Biochemist: The target is a heterocyst differentiation protein from Cyanophyceae.

Target sequence: MEKIEQYRQSIEELLISHADSDSSDLDIESQLILDTKNAHYQLLELGWEGMKRIYNCVMHLDIKDGKIWIQRNMIDVDIAQELLEIGIKKEDIVLGLHPPYKRPYTGYGVA

Starting antibody Fv: VH: QITLKESGPTLVKPTQTLTLTCTFSGFFLYLDGVELSWIRQPPGKALEWLASILVFDVKIYNPSLKSRLTVTKDTSKNQVVLTMTNMDPVDTATYYCARTDDSYIVYWGQGTLVTVSS VL: DIQMTQSPSSLSTSVGDRVTITCRASQDIYKGLAWYQQKPGKAPKLLIYDATKLQSGVASRFSGSGSGTDFTFTISSLQPEDVATYFCQQHRSIPTTFGQGTKLEIK

The predicted pose of the binder on its target:
């Protein structure tokens, strides 16, 4: 219980820290989607760039079976390293954004 | 526009270490399942995968060559470097760097022929 | 390692003919297979991924079929610009491995 709560807090702090880092465009908004009940955590970017519709999931993390799954990362940061620096065990971080057959070779956790 | 280009020596003597640089543009290595791979093709033979660098600085090597291979990156220069030790005439090949999207190799460099002979 | 065996090693046919090339994996790879075209002096070009899916920008005369261990690549009507070497790649296991290629020529 304490481990899962720690992981939830770490994910939320990580996403909040990135929500404000690139908000220089007034027509584009960052949205945090924090579904703590089902352990799904997203940072979205949406709005308009001129006539172009912007709607992107920038980051997506889940907690599944006691592990943090990195499902999507679309900005130039190493969020796996950020989780390690917070003290999350490497075996508890699953690189869900890689195909399953590559995950055993990453040095991170496997499902 | 996505581009990749290999650079380095074209002639290497046996036992020497080969260093090849891949300079890329139009993408970032931290994006959505993007991988940069080194692949070689001996003259008239099948392609052989050497190594890949994945997001979060994860490196995967062909097990048969792992002891001889090192891949590093310099994101400030948009470069990935392959080092291969103890070169032998059988290592003569065209060396490619390539971008892999979801396990398929979509973007290839032009390749550089490396000849290993005394 | 998973070995990929292609057949035939070379093929010479006429413009307009149907071309069939096969690739056999030494182990079950489900649909984890791609087909590439390589012209002399050039890097390979991806044609087919996931065994059957046409890559964006690739002509519809190219197709792939199969799953498991036996795979087929087809050109429905050969064009002059299709002269090249064609090869498969499995992406189900590390190391990813390639077929030896089929050299396609026009009579």
């Amino acid at each position: 219980m304490e481990k899962i709560e720690q992981y939830r807090q770490s994910i939320e702090e990580l996403l909040i820290s990135h929500a404000d880092s690139d908000s220089s465009d007034l027509d584009i908004e960052s949205q945090l989607i924090l579904d703590t009940k089902n352990a799904h955590y997203q940072l979205l970017e949406l709005g308009w760039e001129g006539m172009k519709r912007i709607y992107n999931c920038v980051m997506h993390l889940d907690i599944k079976d006691g592990k943090i799954w990195i499902q999507r990362n679309m900005i130039d940061v190493d969020i796996a390293q950020e989780l390690l620096e917070i003290g999350i065990k490497k075996e508890d971080i699953v690189l869900g954004l890689h195909p399953p057959y590559k995950r055993p070779y990453t040095g991170y956790g496997v499902a | 526009q996505i581009t990749l280009k290999e650079s380095g020596p074209t002639l290497v003597k046996p036992t020497q270490t080969l260093t090849l640089t891949c300079t890329f543009s139009g993408f970032f290595l931290y994006l959505d399942g993007v991988e940069l791979s080194w692949i070689r093709q001996p003259p008239g033979k099948a392609l052989e995968w050497l190594a890949s660098i994945l997001v979060f600085d994860v490196k995967i090597y062909n097990p048969s060559l792992k002891s001889r291979l090192t891949v590093t990156k310099d994101t400030s220069k948009n470069q990935v470097v392959l080092t291969m030790t103890n070169m032998d005439p059988v290592d003569t090949a065209t060396y490619y760097c390539a971008r892999t999207d979801d396990s398929y190799i979509v973007y290839w460099g032009q390749g550089t022929l490396v000849t290993v002979s005394s | 390692d998973i070995q990929m065996t292609q057949s035939p090693s070379s093929l010479s046919t006429s413009v307009g003919d149907r071309v069939t090339i096969t690739c056999r994996a030494s182990q079950d790879i489900y649909k984890g297979l791609a087909w590439y075209q390589q012209k002399p002096g050039k890097a390979p070009k991806l044609l087919i991924y996931d065994a059957t899916k046409l890559q964006s920008g690739v002509a519809s005369r190219f197709s792939g079929s199969g799953s498991g261990t036996d795979f087929t690549f087809t050109i429905s009507s050969l064009q002059p610009e299709d002269v090249a070497t064609y090869f498969c790649q499995q992406h189900r296991s590390i190391p990813t491995t390639f077929g030896q290629g089929t050299k396609l020529e026009i009579k």

Structural biologist: All structures and binding effects here are model predictions, so experiments might show something different.

Biochemist: Numbering each chain sequentially, what happens with heavy-chain leucine 54 to asparagine, plus light-chain histidine 91 to leucine and arginine 92 to aspartate?

Structural biologist: Computed binding falls sharply against the starting design, our reference. Originally, heavy-chain Leu54 rests against target His98, while light-chain His91 makes a backbone hydrogen bond to target Tyr101, which light-chain Arg92 only grazes. The variant cannot be placed reliably, so the cause is unclear.

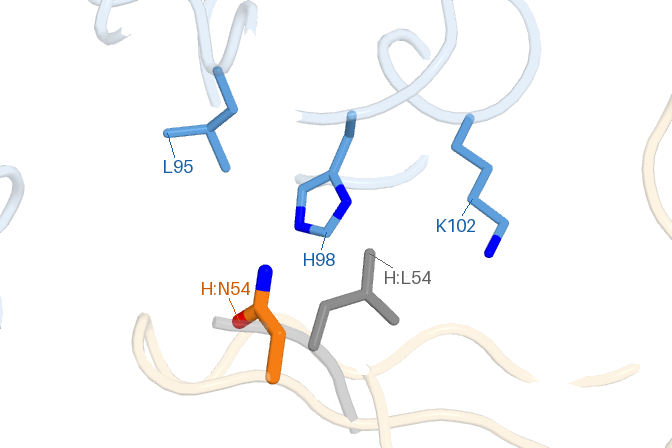
Heavy-chain leucine 54 to asparagine, with the old side chain gray, the new one orange, and target Leu95, His98 and Lys102 blue. The close-ups each come from a single predicted structure, whose polar contacts are dashed; the discussion ignores those that don't recur across predictions.

Biochemist: And heavy-chain glutamate 35 to lysine with light-chain histidine 91 to valine?

Structural biologist: They are predicted to destabilize the complex severely. Heavy-chain Glu35 forms a salt bridge with target Lys102, so lysine could turn attraction into repulsion. Without a dependable structure, and with a second mutation present, that remains an inference.

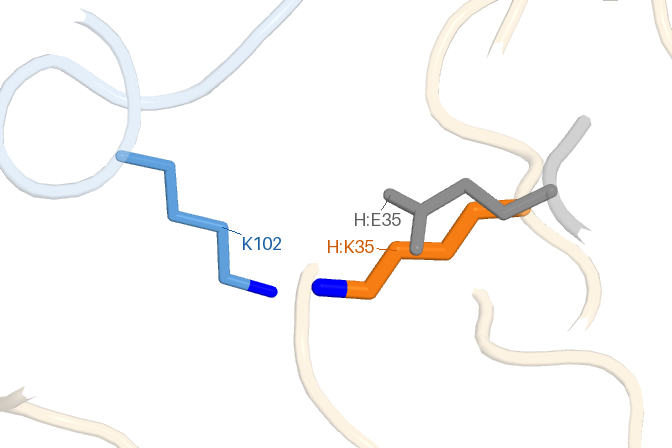
Heavy-chain glutamate 35 to lysine, beside target Lys102.

Biochemist: What about heavy-chain glutamate 35 to asparagine and leucine 54 to threonine?

Structural biologist: Computed binding again drops steeply, and the new arrangement is uncertain. Removing the charge facing target Lys102 and shrinking the side chain against target His98 could both contribute.

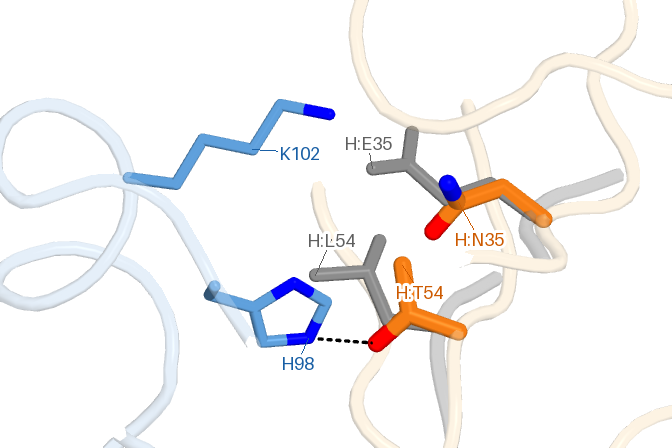
Heavy-chain glutamate 35 to asparagine and leucine 54 to threonine, with target His98 and Lys102.

Biochemist: How does heavy-chain phenylalanine 56 to tyrosine fare alongside light-chain serine 93 to valine?

Structural biologist: Computed binding goes down. Phe56, in CDR-H2, sits among target Ile70, Asn73, Asp78, Ile79, Ala80, Leu95 and Leu97. Tyrosine hydrogen-bonds to Asn73 but loses Leu97, suggesting that this largely hydrophobic patch accommodates a hydroxyl poorly. Either residue at light-chain 93 merely brushes target Tyr101.

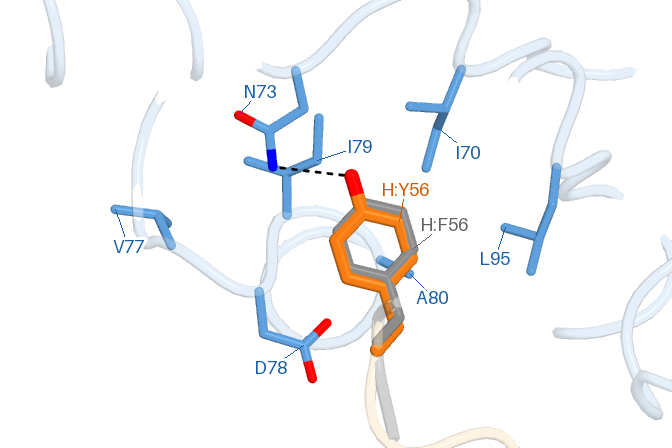
Heavy-chain phenylalanine 56 to tyrosine, among target Ile70, Asn73, Ile79 and Leu95.

Biochemist: And heavy-chain glutamate 35 to aspartate with light-chain arginine 92 to lysine?

Structural biologist: This variant is predicted to destabilize the complex. The shorter aspartate keeps the salt bridge to target Lys102 but loses the packing, so reach may matter. Light-chain 92 stays peripheral. Heavy-chain Gly33 gains a backbone hydrogen bond with target Leu97, but heavy-chain Asp32 loses target Met74, and light-chain His91 loses its bond to target Tyr101.

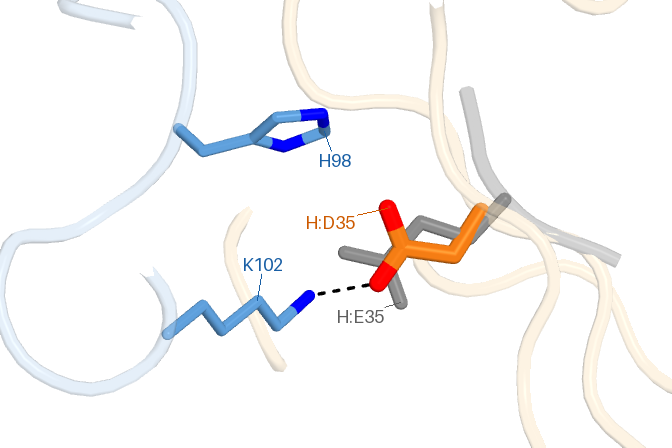
Heavy-chain glutamate 35 to aspartate, with target His98 and Lys102.

Biochemist: What of heavy-chain aspartate 32 to isoleucine and leucine 54 to lysine?

Structural biologist: Computed binding goes far down, with no trustworthy placement. Heavy-chain Asp32 forms a salt bridge with target Arg72, bonds to Asn73 through the backbone and touches Met74. Isoleucine cannot form that bridge, and lysine brings positive charge near target His98 and Lys102, but their effects cannot be separated.

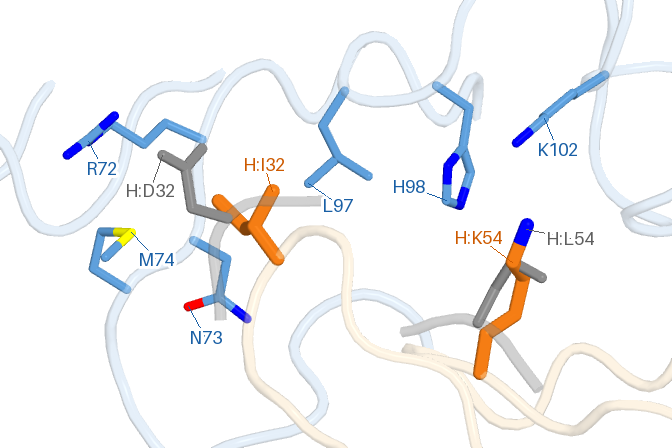
Heavy-chain aspartate 32 to isoleucine and leucine 54 to lysine, with target Arg72, Asn73, Met74 and His98.

Biochemist: How about heavy-chain tyrosine 30 to asparagine and aspartate 32 to serine, with light-chain glutamine 55 to histidine?

Structural biologist: Computed binding goes up, making this the reference. In CDR-H1, Tyr30 simply leans on target Asp76, whereas Asn30 also hydrogen-bonds to it, touches Val77 and makes a backbone bond to Asn73. Heavy-chain Ser32 gives up the salt bridge but contacts target Arg72 and Leu97 and adds a bond to Asn73's backbone. Heavy-chain Leu31 also reaches target Ile75.

Small polar residues may fit this stretch more closely, though no mutation is isolated. Light-chain 55 makes no lasting contact either way.

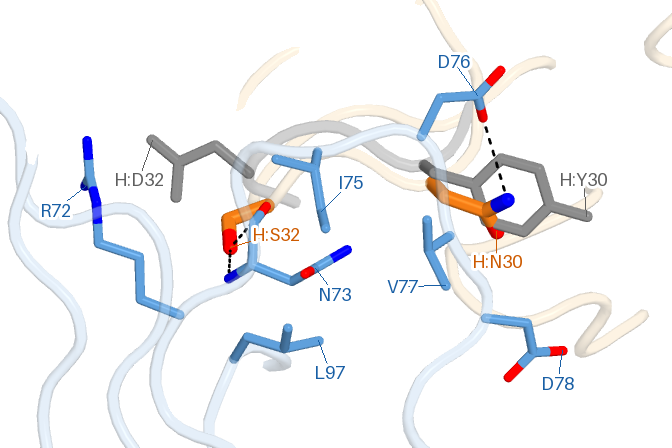
Heavy-chain aspartate 32 to serine and tyrosine 30 to asparagine, with target Arg72, Asn73, Asp76 and Val77.

Biochemist: And heavy-chain leucine 54 to phenylalanine with isoleucine 60 to leucine?

Structural biologist: The pair is predicted to destabilize the complex. Phenylalanine keeps target His98 and adds Lys102, while leucine retains target Tyr105. The contacts don't explain the decline.

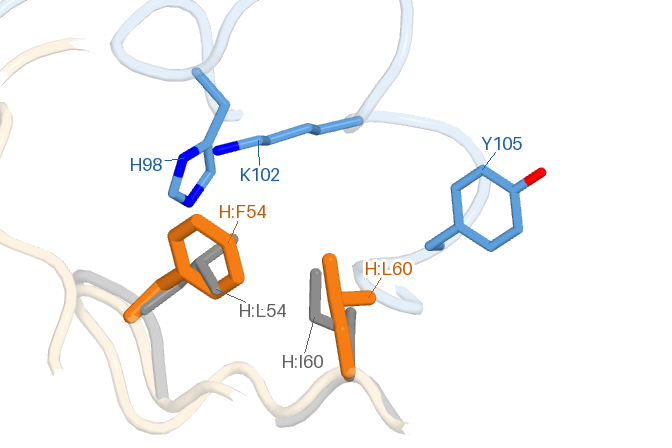
Heavy-chain leucine 54 to phenylalanine and isoleucine 60 to leucine, with target His98, Lys102 and Tyr105.

Biochemist: What does heavy-chain leucine 31 to isoleucine do?

Structural biologist: It is predicted to stabilize the complex and joins the reference. Both residues lie against target Met74 and Ile75. Branching nearer the backbone perhaps suits that hydrophobic surface or steadies the loop, but the contact partners are unchanged.

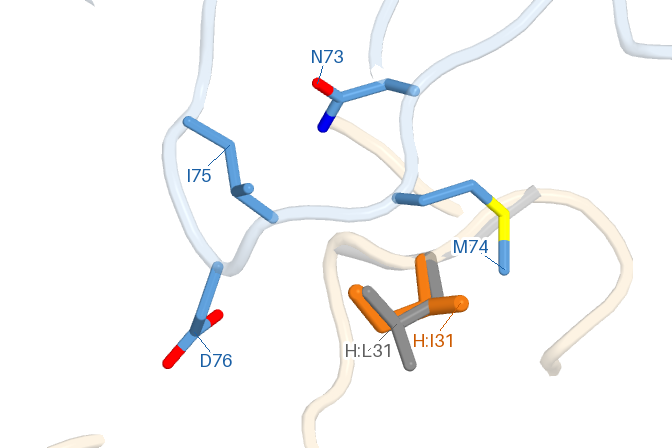
Heavy-chain leucine 31 to isoleucine, beside target Met74 and Ile75.

Biochemist: And light-chain histidine 91 to tyrosine?

Structural biologist: Computed binding holds about level, so histidine stays. The hydrogen bond to target Tyr101 persists, plausibly because it uses the backbone. Heavy-chain Asp102 and Ser103 gain bonds to target Lys102 and Tyr101 respectively, without evident benefit.

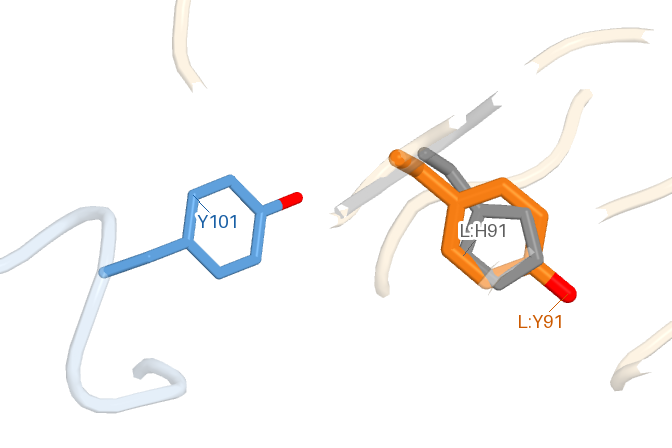
Light-chain histidine 91 to tyrosine, beside target Tyr101.

Biochemist: What about heavy-chain phenylalanine 28 to arginine?

Structural biologist: Computed binding is essentially unchanged, and the reference stands. Both residues touch target Asp76, and arginine forms no salt bridge despite the complementary charge.

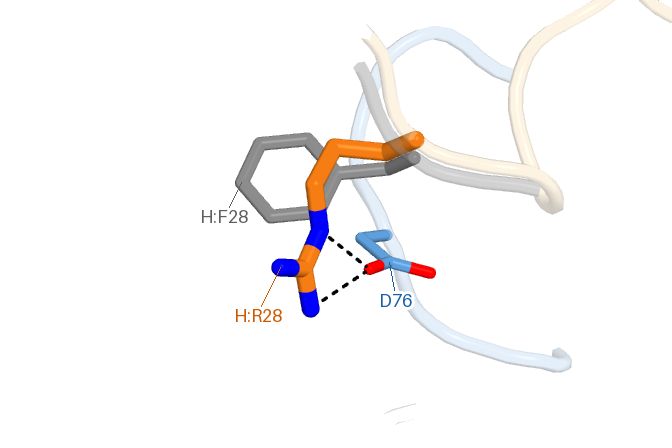
Heavy-chain phenylalanine 28 to arginine, beside target Asp76.

Biochemist: How do heavy-chain aspartate 57 to proline and lysine 59 to serine fare?

Structural biologist: Computed binding goes down. Proline meets target Ala80, Gln81 and Leu84 where aspartate has no steady partner, and position 59 stays marginal. Other contacts shift: heavy-chain Asn30 switches its hydrogen bond from target Asp76 to Asp78, while heavy-chain Val55 and Phe56 lose target Leu97 and Ile70 respectively. Rigid proline may distort CDR-H2, outweighing the added contacts.

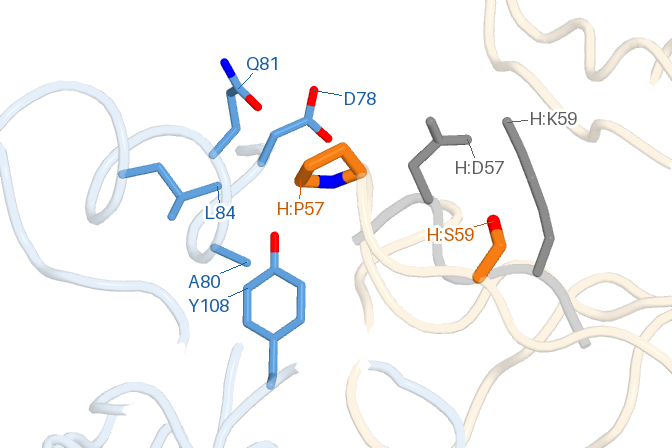
Heavy-chain aspartate 57 to proline and lysine 59 to serine, with target Ala80, Gln81 and Leu84.

Biochemist: And heavy-chain phenylalanine 28 to glycine with valine 55 to alanine?

Structural biologist: Together they are predicted to stabilize the complex, and both enter the reference. Alanine trades valine's packing against target Leu97 and His98 for a backbone hydrogen bond to His98. Glycine hardly reaches target Asp76, but heavy-chain Leu29 and Asn30 gain backbone bonds to it, and Ile31 now touches it. Less bulk may let both loops settle closer, although heavy-chain Val58 loses target Tyr108.

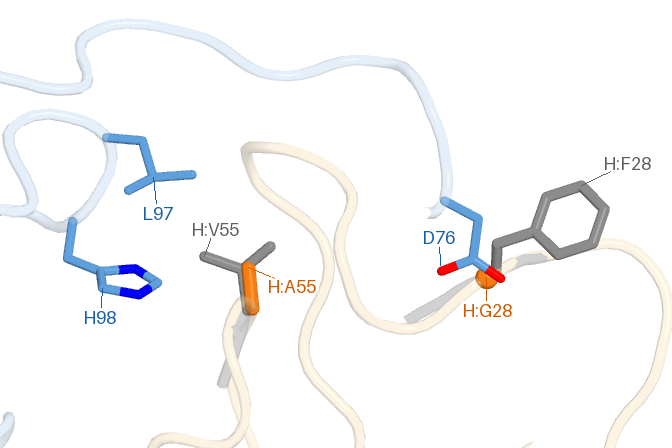
Heavy-chain valine 55 to alanine and phenylalanine 28 to glycine, with target Asp76, Leu97 and His98.

Biochemist: What happens with heavy-chain asparagine 30 to tyrosine and alanine 55 to valine?

Structural biologist: Computed binding drops sharply. Tyrosine keeps the backbone bonds but loses the side-chain bond to target Asp76, and valine exchanges the bond to target His98 for packing. Some earlier contacts return, but heavy-chain Ile31 and Ile60 lose target Asp76 and Lys102 respectively. This suggests that hydrogen bonding matters more than bulk at one or both sites.

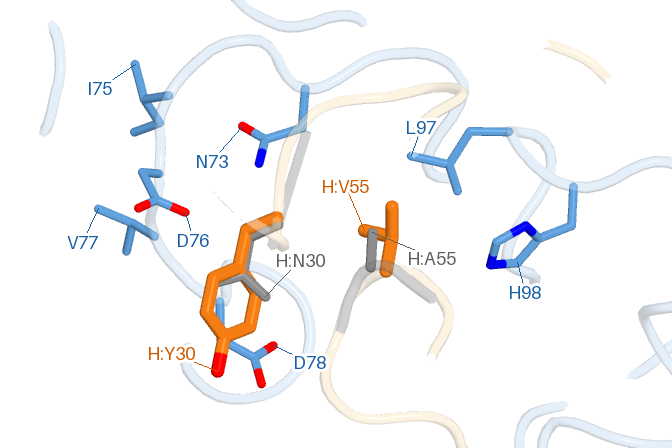
Heavy-chain asparagine 30 to tyrosine and alanine 55 to valine, with target Asn73, Asp76, Leu97 and His98.

Biochemist: And heavy-chain serine 103 to threonine?

Structural biologist: Computed binding barely moves, so serine stays. This CDR-H3 position swaps glancing contact with target Tyr101 and Lys102 for equally faint contact with Pro99.

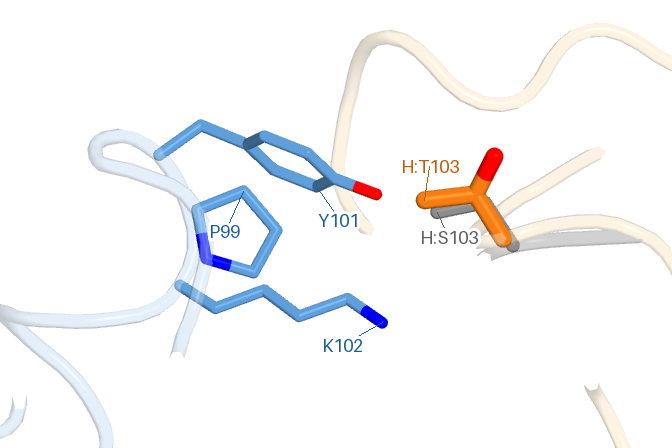
Heavy-chain serine 103 to threonine, with target Pro99, Tyr101 and Lys102.

Biochemist: Which design is best overall?

Structural biologist: The one carrying heavy-chain Gly28, Asn30, Ile31, Ser32 and Ala55, plus light-chain His55. Its computed binding is far above the start's, and its interface is confidently predicted.

Final design: VH: QITLKESGPTLVKPTQTLTLTCTFSGFGLNISGVELSWIRQPPGKALEWLASILAFDVKIYNPSLKSRLTVTKDTSKNQVVLTMTNMDPVDTATYYCARTDDSYIVYWGQGTLVTVSS VL: DIQMTQSPSSLSTSVGDRVTITCRASQDIYKGLAWYQQKPGKAPKLLIYDATKLHSGVASRFSGSGSGTDFTFTISSLQPEDVATYFCQQHRSIPTTFGQGTKLEIK

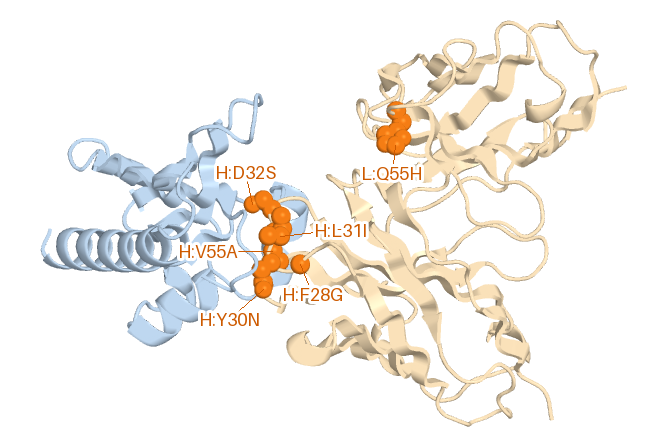
The final complex, with the target pale blue, the binder pale orange and side chains differing from the start as orange spheres.

Biochemist: What does this target want from a binder?

Structural biologist: The predictions favor a CDR-H1 that hydrogen-bonds to target Asn73 and Asp76, with small polar residues at heavy-chain 30 and 32 and isoleucine at 31 against target Met74 and Ile75. They also favor heavy-chain Gly28 and Ala55 together, Phe56 in the hydrophobic patch, Leu54 against target His98, and Glu35 paired with target Lys102. Heavy-chain Val58 and Ile60 and light-chain Ile94 supply nonpolar contacts across target Tyr101, Tyr105 and Thr106, while light-chain 91 accepts histidine or tyrosine.

They disfavor shortening, neutralizing or reversing the acid at heavy-chain 35, replacing Leu54, adding a hydroxyl at 56 or proline at 57, and restoring bulk at 30 and 55. Each of those warnings comes from combined mutations, so individual blame remains uncertain.